The target is an FMN-binding domain-containing protein from Pseudomonadota.

Target sequence: MPFPRALAFLALATIALSAHSAAQGTYQTPEDFLREVFAGDPPEPSKLWIDEKLKPDIRAILEHDLDVLRLRYWGKDGRTAWILEEIGKERPITTGIVVDGGTIERIKVLVFRESRGWEVRYPFFTDQFTGATLGTGQQLDRDIDGISGATLSVRALTKLARLALLLHAHSDFADGKQ

Starting minibinder sequence: DEELEELAKEARKRGKFLPKFEKLAAKNAGSGPVGEELARDLRKFQKSFAELLARYERRKREVEEEQ

Predicted structure:
Amino acid sequence: MPFPRALAFLALATIALSAHSAAQGTYQTPEDFLREVFAGDPPEPSKLWIDEKLKPDIRAILEHDLDVLRLRYWGKDGRTAWILEEIGKERPITTGIVVDGGTIERIKVLVFRESRGWEVRYPFFTDQFTGATLGTGQQLDRDIDGISGATLSVRALTKLARLALLLHAHSDFADGKQ
Amino acid sequence: DEELEELAKEARKRGKFLPKFEKLAAKNAGSGPVGEELARDLRKFQKSFAELLARYERRKREVEEEQ
Repeated sequence: MPFPRALAFLALATIALSAHSAAQGTYQTPEDFLREVFAGDPPEPSKLWIDEKLKPDIRAILEHDLDVLRLRYWGKDGRTAWILEEIGKERPITTGIVVDGGTIERIKVLVFRESRGWEVRYPFFTDQFTGATLGTGQQLDRDIDGISGATLSVRALTKLARLALLLHAHSDFADGKQ
Repeated sequence: DEELEELAKEARKRGKFLPKFEKLAAKNAGSGPVGEELARDLRKFQKSFAELLARYERRKREVEEEQ
């Protein structure tokens, strides 16, 4: 009776296809990131409107526009969390960023969709952003050491760190705002 | 030589990161799939670093022979 073997073979093939399709490239979901950041209790989302004053600064950082009227973010006690994307080489890198009191508290790659540049997700690299602030010309207050073979991913994360600092400064939570 | 200088710069950058990566992998050793992924990625990083050092040494020798 080949019945048990046929069923097991069919189940393995189904699982493999589902896993390949659903799980590729995700290290952490945005929901899990937010739960981690806010100790299991993320606040209700806030809105940041992209007005005419903010647009030029965003364009200066990204070298393109954000094609949205507003961004969702999560803020509490002078601290904001952002889920942002920027193209590395050809695909978006989805990144979670926490800003507290105008400095980067945390930057974490959530989804990575390419075969090269994967090094940027690790703390040995991302720790360089911790404590960074946005200075004159919308530049970080420090140099970020790049990694050979990951240049476009380093550039993308650096843009997103600058962007999160800018957006925080325009949020309801800047300067101790609620 | 611009190539030799660039290879040296990149080797210094990777050498700066390697101890931090090794520490991270050691901290997560025995953590199942997470620890196994870190070990694989550390081996990839070590391999690419060794290849970079080999390219540097090869180019250094070539420059010395051209002089």

All structures and binding outcomes described here are computed predictions, not measurements.

## Round 1

Binder R14 forms a salt bridge with target E119 and a hydrogen bond to the target's S148 backbone. Binder D41 touches target W118 and hydrogen-bonds to Y122. With the starting design as the template, what does R14T/D41M do?

Result: Predicted binding is greatly reduced, and the template stays. No reliable bound structure emerges. Both mutations remove polar groups used at the interface, so either could be responsible.

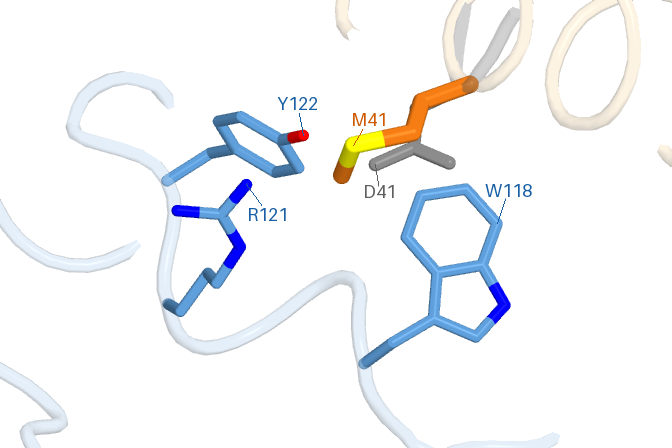
D41M is overlaid on the template's pose, with the old side chain gray, the new one orange and target W118, R121 and Y122 blue. Here and below, any dashes link polar atoms that lie close in one sampled model; the text goes by what most predictions agree on, which may be fewer bonds.

## Round 2

F17, in the binder's first helix, nestles against target F124, F125, Q128, D145 and I147. How does F17D fare?

Result: It is predicted to be severely damaging and is dropped. The binder's placement becomes uncertain, probably because a small, charged aspartate cannot cover this largely hydrophobic patch.

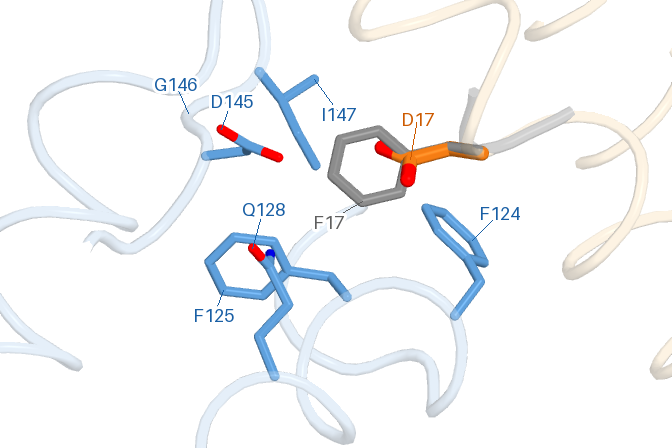
F17D is overlaid near target F124, F125, Q128, D145 and I147.

## Round 3

Binder R14 and K16 form salt bridges with target E119 and D145, respectively. What follows from R14F/K16R?

Result: The variant is a far poorer predicted binder and is set aside. It has no dependable docking position. Arginine preserves the charge at position 16, making R14F the likelier cause, though neither mutation is tested alone.

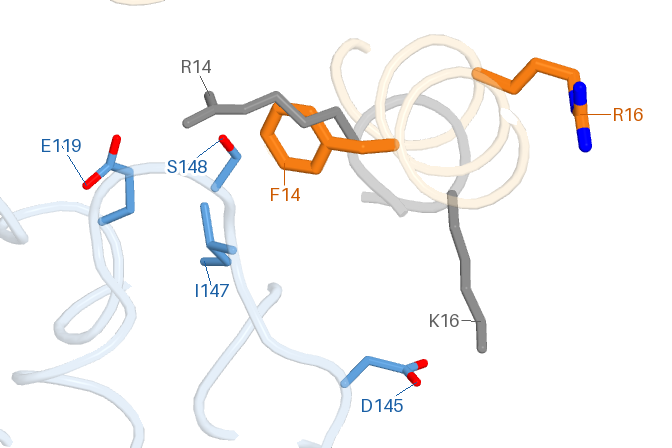
R14F/K16R is overlaid near target E119, D145, I147 and S148.

## Round 4

S31 lies in a binder loop and makes no lasting contact with the target. What is the effect of S31K?

Result: Predicted binding is essentially unchanged, and the template keeps serine. Lysine finds no steady partner either, which may explain the indifference.

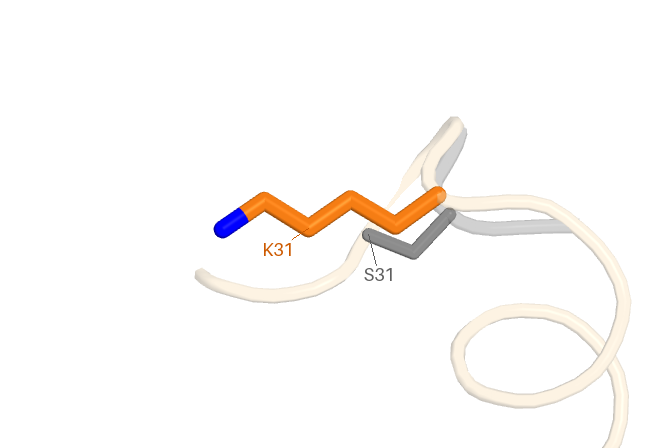
S31K is shown in an overlay, with no target residue close enough to draw.

## Round 5

K44, in the binder's second helix, rests against target W118. What happens with K44R?

Result: The mutation is predicted to be tolerated, with no clear gain, and is not adopted. Arginine also rests on W118, suggesting that either long, positive side chain serves.

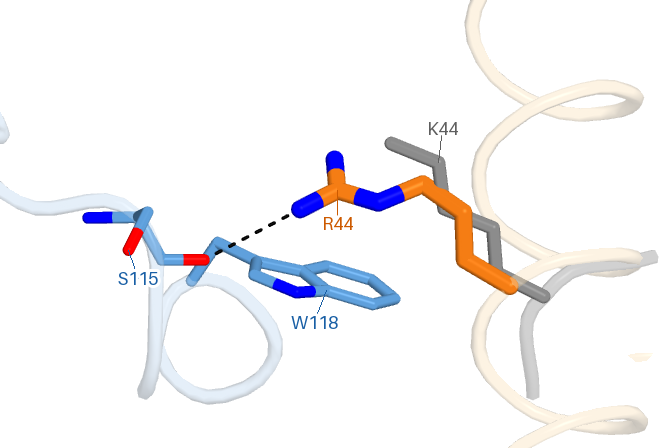
K44R is shown beside target S115 and W118.

## Round 6

Binder K20 touches target F124, while binder F21 sits against target W118, Y122 and F124. How does K20R/F21Y compare with the template?

Result: By the model, it is much less likely to bind, so the template stands. No convincing complex forms. Tyrosine's hydroxyl may be costly to bury among aromatic rings, but K20R could also contribute.

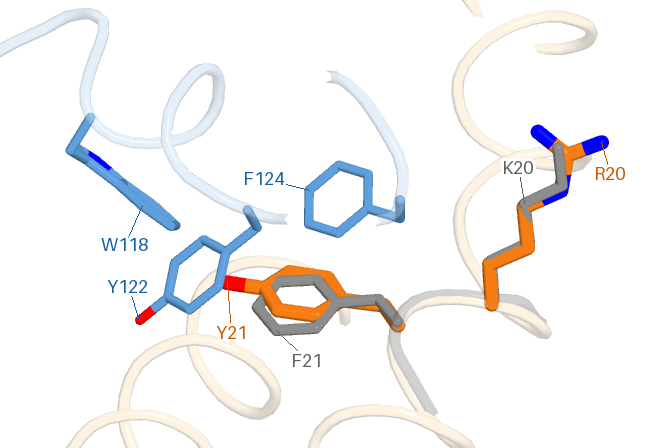
K20R/F21Y is overlaid near target W118, Y122 and F124.

## Round 7

What does F21T alone do at the binder position facing target W118, Y122 and F124?

Result: It is predicted to diminish binding sharply and is discarded. The bound arrangement is unresolved. Threonine is probably too short and polar to replace a ring in this aromatic cluster.

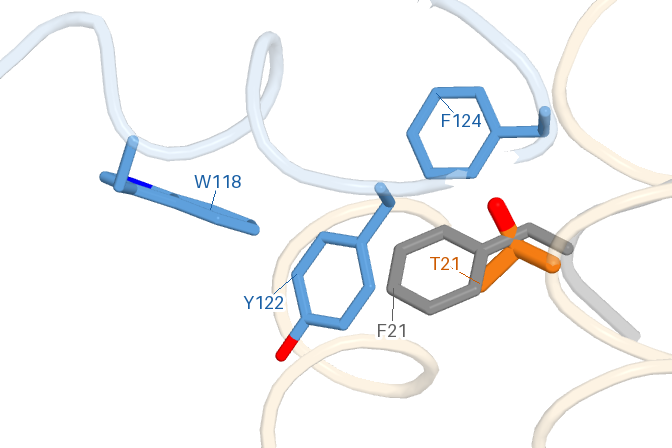
F21T is overlaid near target W118, Y122 and F124.

## Round 8

In the binder's first helix, E10 touches target S148, and G15 has no steady target contact. What comes of E10D/G15A?

Result: Predicted binding is greatly improved, and this variant becomes the template. D10 still touches S148, A15 has no steady partner, and binder R14 gains a further hydrogen bond to S148. The shorter aspartate may help position R14, and alanine generally stabilizes a helix better than glycine. The mutations' separate contributions are unknown.

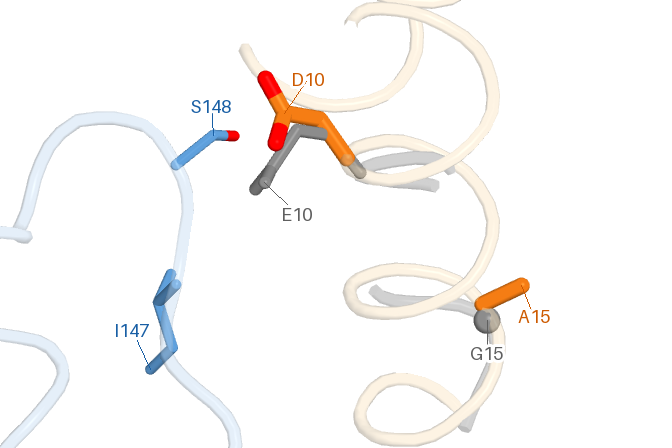
E10D/G15A is shown with target I147 and S148.

## Round 9

Binder loop residue S31 still lacks a stable target contact. How does S31K behave in the new template?

Result: It is again predicted to be tolerated without benefit, and serine stays. As before, lysine does not engage the target.

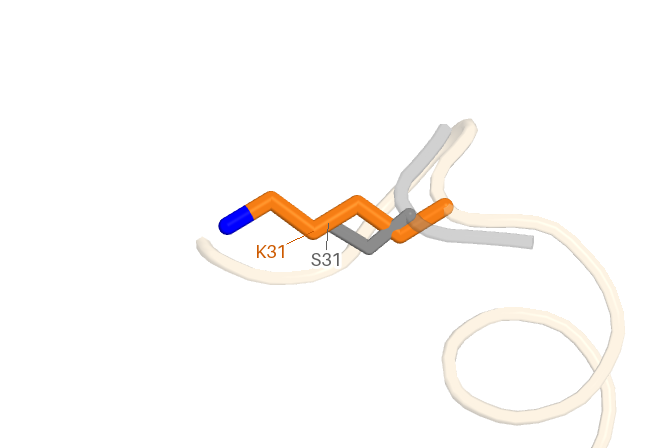
S31K is shown with no target residue within drawing range.

## Round 10

Binder D41 lies against target W118 and Y122, hydrogen-bonding to the latter. What does D41E do?

Result: Predicted binding is strongly reduced, so aspartate is retained. The binder cannot be placed reliably. Since the charge is the same, the extra methylene probably crowds the site or misaligns the hydrogen bond.

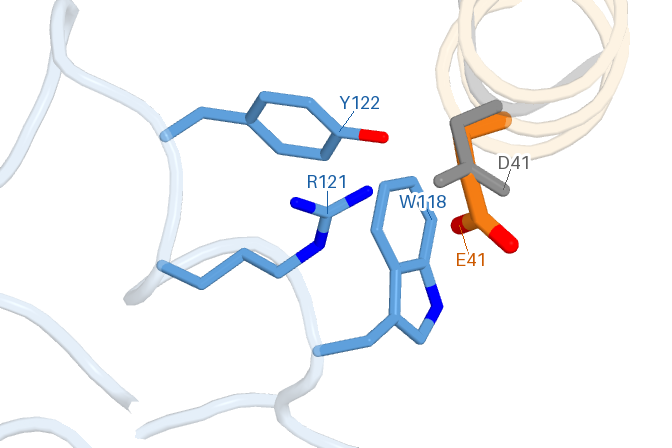
D41E is overlaid near target W118, R121 and Y122.

## Round 11

Binder D10 touches target S148. What is the effect of reversing its charge with D10K?

Result: The mutation is predicted to be highly damaging and is rejected. No well-defined complex appears. Position 10 is about one helical turn from binder R14, so lysine may repel an arginine that either acidic residue could steady.

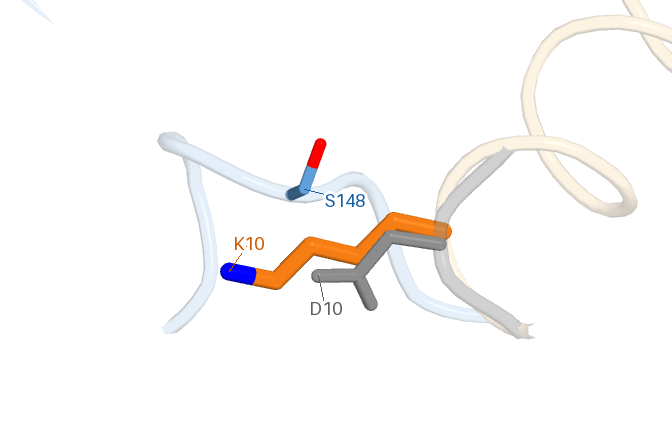
D10K is overlaid beside target S148.

## Round 12

Binder R14 bonds with target E119 and S148, and binder F17 covers the target patch around F124, F125 and I147. How does R14D/F17W fare?

Result: It is a much poorer predicted binder, leaving the template as it is. Its docking is uncertain. Aspartate may be repelled by E119, and tryptophan may be too bulky, but the effects cannot be separated.

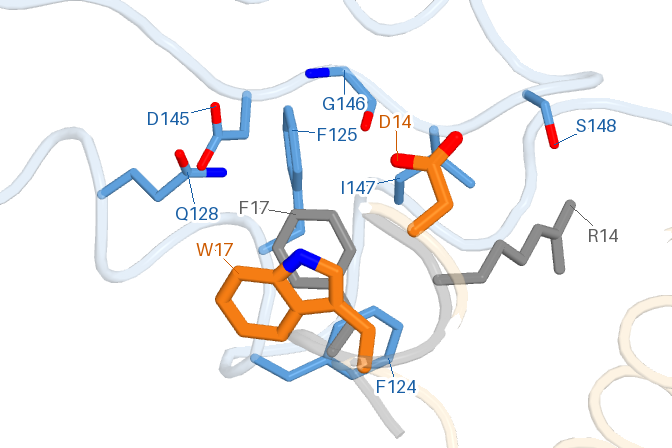
R14D/F17W is overlaid near target F124, F125, Q128, D145, I147 and S148.

## Round 13

Binder R14 pairs with target E119 and hydrogen-bonds to S148. What happens with R14M, which keeps a long, flexible side chain?

Result: The model makes this variant far less likely to bind, and arginine stays. No trustworthy bound structure is found. Length alone seems insufficient without arginine's charge and hydrogen-bond donors.

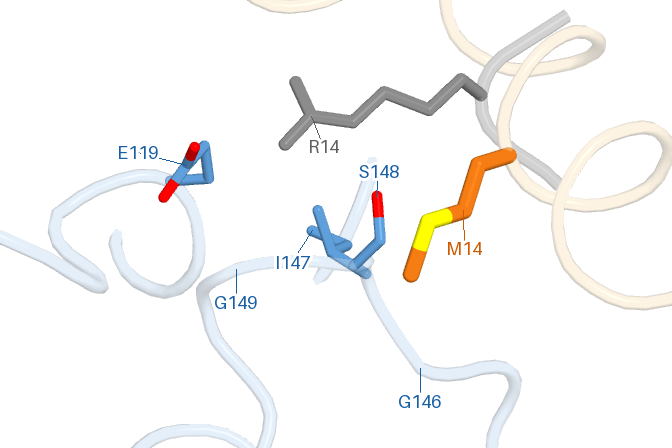
R14M is overlaid near target E119, I147 and S148.

## Round 14

K27, in the binder's first helix, has no persistent target contact. What does the charge reversal K27E do?

Result: It is predicted to boost binding and joins the template. E27 makes no persistent contact either, so the contacts do not explain the gain.

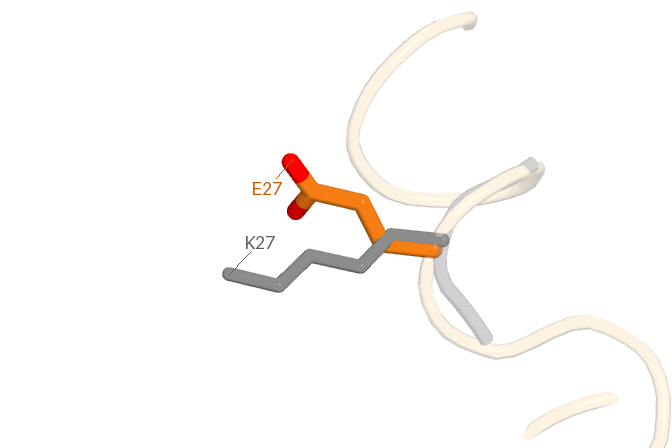
K27E is shown in an overlay, with no target residue near enough to draw.

## Round 15

Binder R14 keeps its links to target E119 and S148 in this template. What follows from R14A?

Result: Predicted binding is heavily reduced, and the mutation is dropped. The binder has no clear placement. Alanine suits a helix, but that presumably cannot make up for the missing polar bonds.

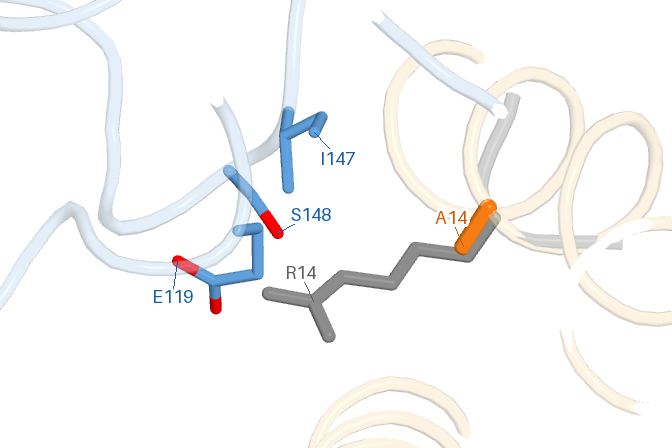
R14A is overlaid near target E119, I147 and S148.

## Round 16

L38, in the binder's second helix, leans on target Y122. How does L38I compare?

Result: It is predicted to be advantageous and is carried forward. I38 still meets Y122, while binder F45 loses its contact with target E119. Isoleucine branches closer to the backbone and may fit the ring better, although the contacts alone do not show why it helps.

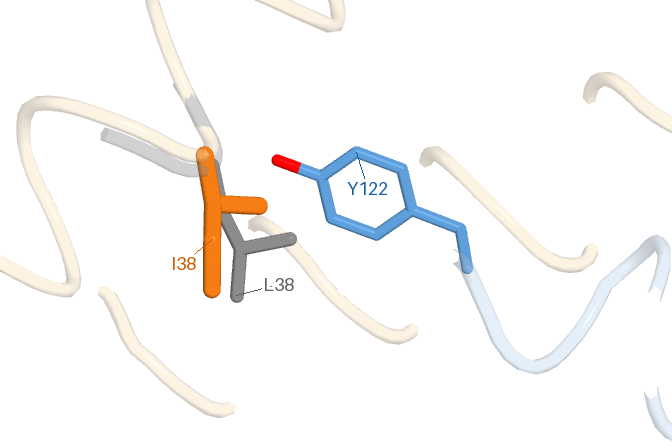
L38I is shown beside target Y122.

## Round 17

Binder D10 touches target S148, and binder F21 meets target W118, Y122 and F124. What is the outcome of D10E/F21M?

Result: The pair is predicted to diminish binding greatly and is not kept. E10 only grazes S148, M21 reaches Y122 and F124 but not W118, and binder F17 loses contact with target D145. Losing the aromatic ring may loosen the interface, but the return to glutamate may matter too.

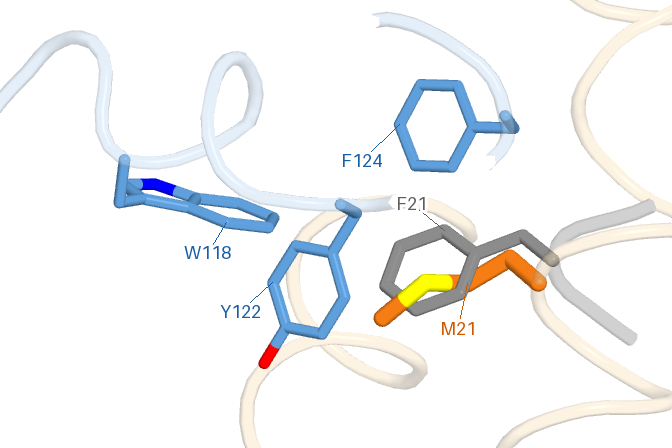
F21M is shown with target W118, Y122 and F124.

## Round 18

Binder R14 links target E119 and S148. What does the hydrophobic replacement R14L do?

Result: The variant is a far poorer predicted binder, and the template is retained. No credible complex is obtained. Like methionine and alanine, leucine cannot form arginine's polar bonds, which probably accounts for the loss.

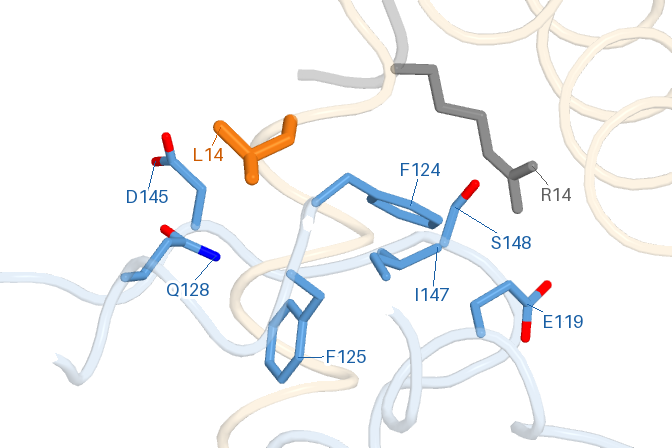
R14L is overlaid near target E119, F124, F125, I147 and S148.

## The final design

The best design carries E10D/G15A/K27E/L38I. It is a far better predicted binder than the start, and its interface is modelled with confidence.

Final sequence: DEELEELAKDARKRAKFLPKFEKLAAENAGSGPVGEEIARDLRKFQKSFAELLARYERRKREVEEEQ

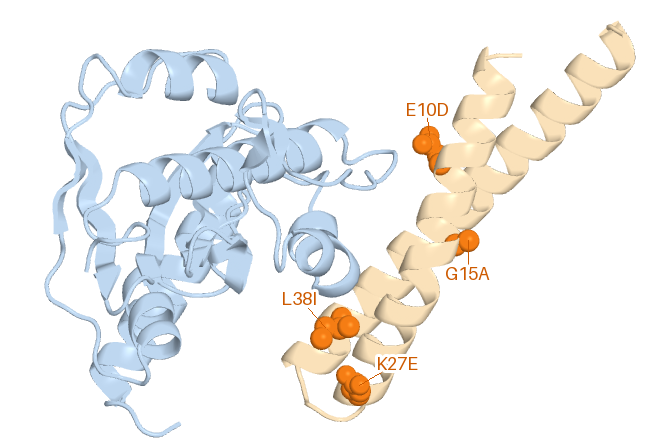
The final complex shows the target in pale blue and the binder in pale orange, with side chains that differ from the start as orange spheres.

## What this target wants

The predictions favor a hydrophobic center bordered by well-placed polar groups. Binder F17 covers the target patch around F124, F125 and I147, while binder F21 meets target W118, Y122 and F124. Binder L24, I38 and F45 extend this packing, with isoleucine preferred to leucine at position 38.

Around that center, the favored binder has arginine at 14 for target E119 and S148, and aspartate at 41 for target Y122. Binder K16 and E37 add salt bridges to target D145 and R121, though neither is tested alone. Binder D10 and A15 are favored as a pair, and E27 helps without steady contact. There is some latitude at binder positions 31 and 44.

The predictions argue against uncharged replacements for binder R14, small polar residues at 17 or 21, lysine at 10, and even the modest lengthening of D41 to glutamate.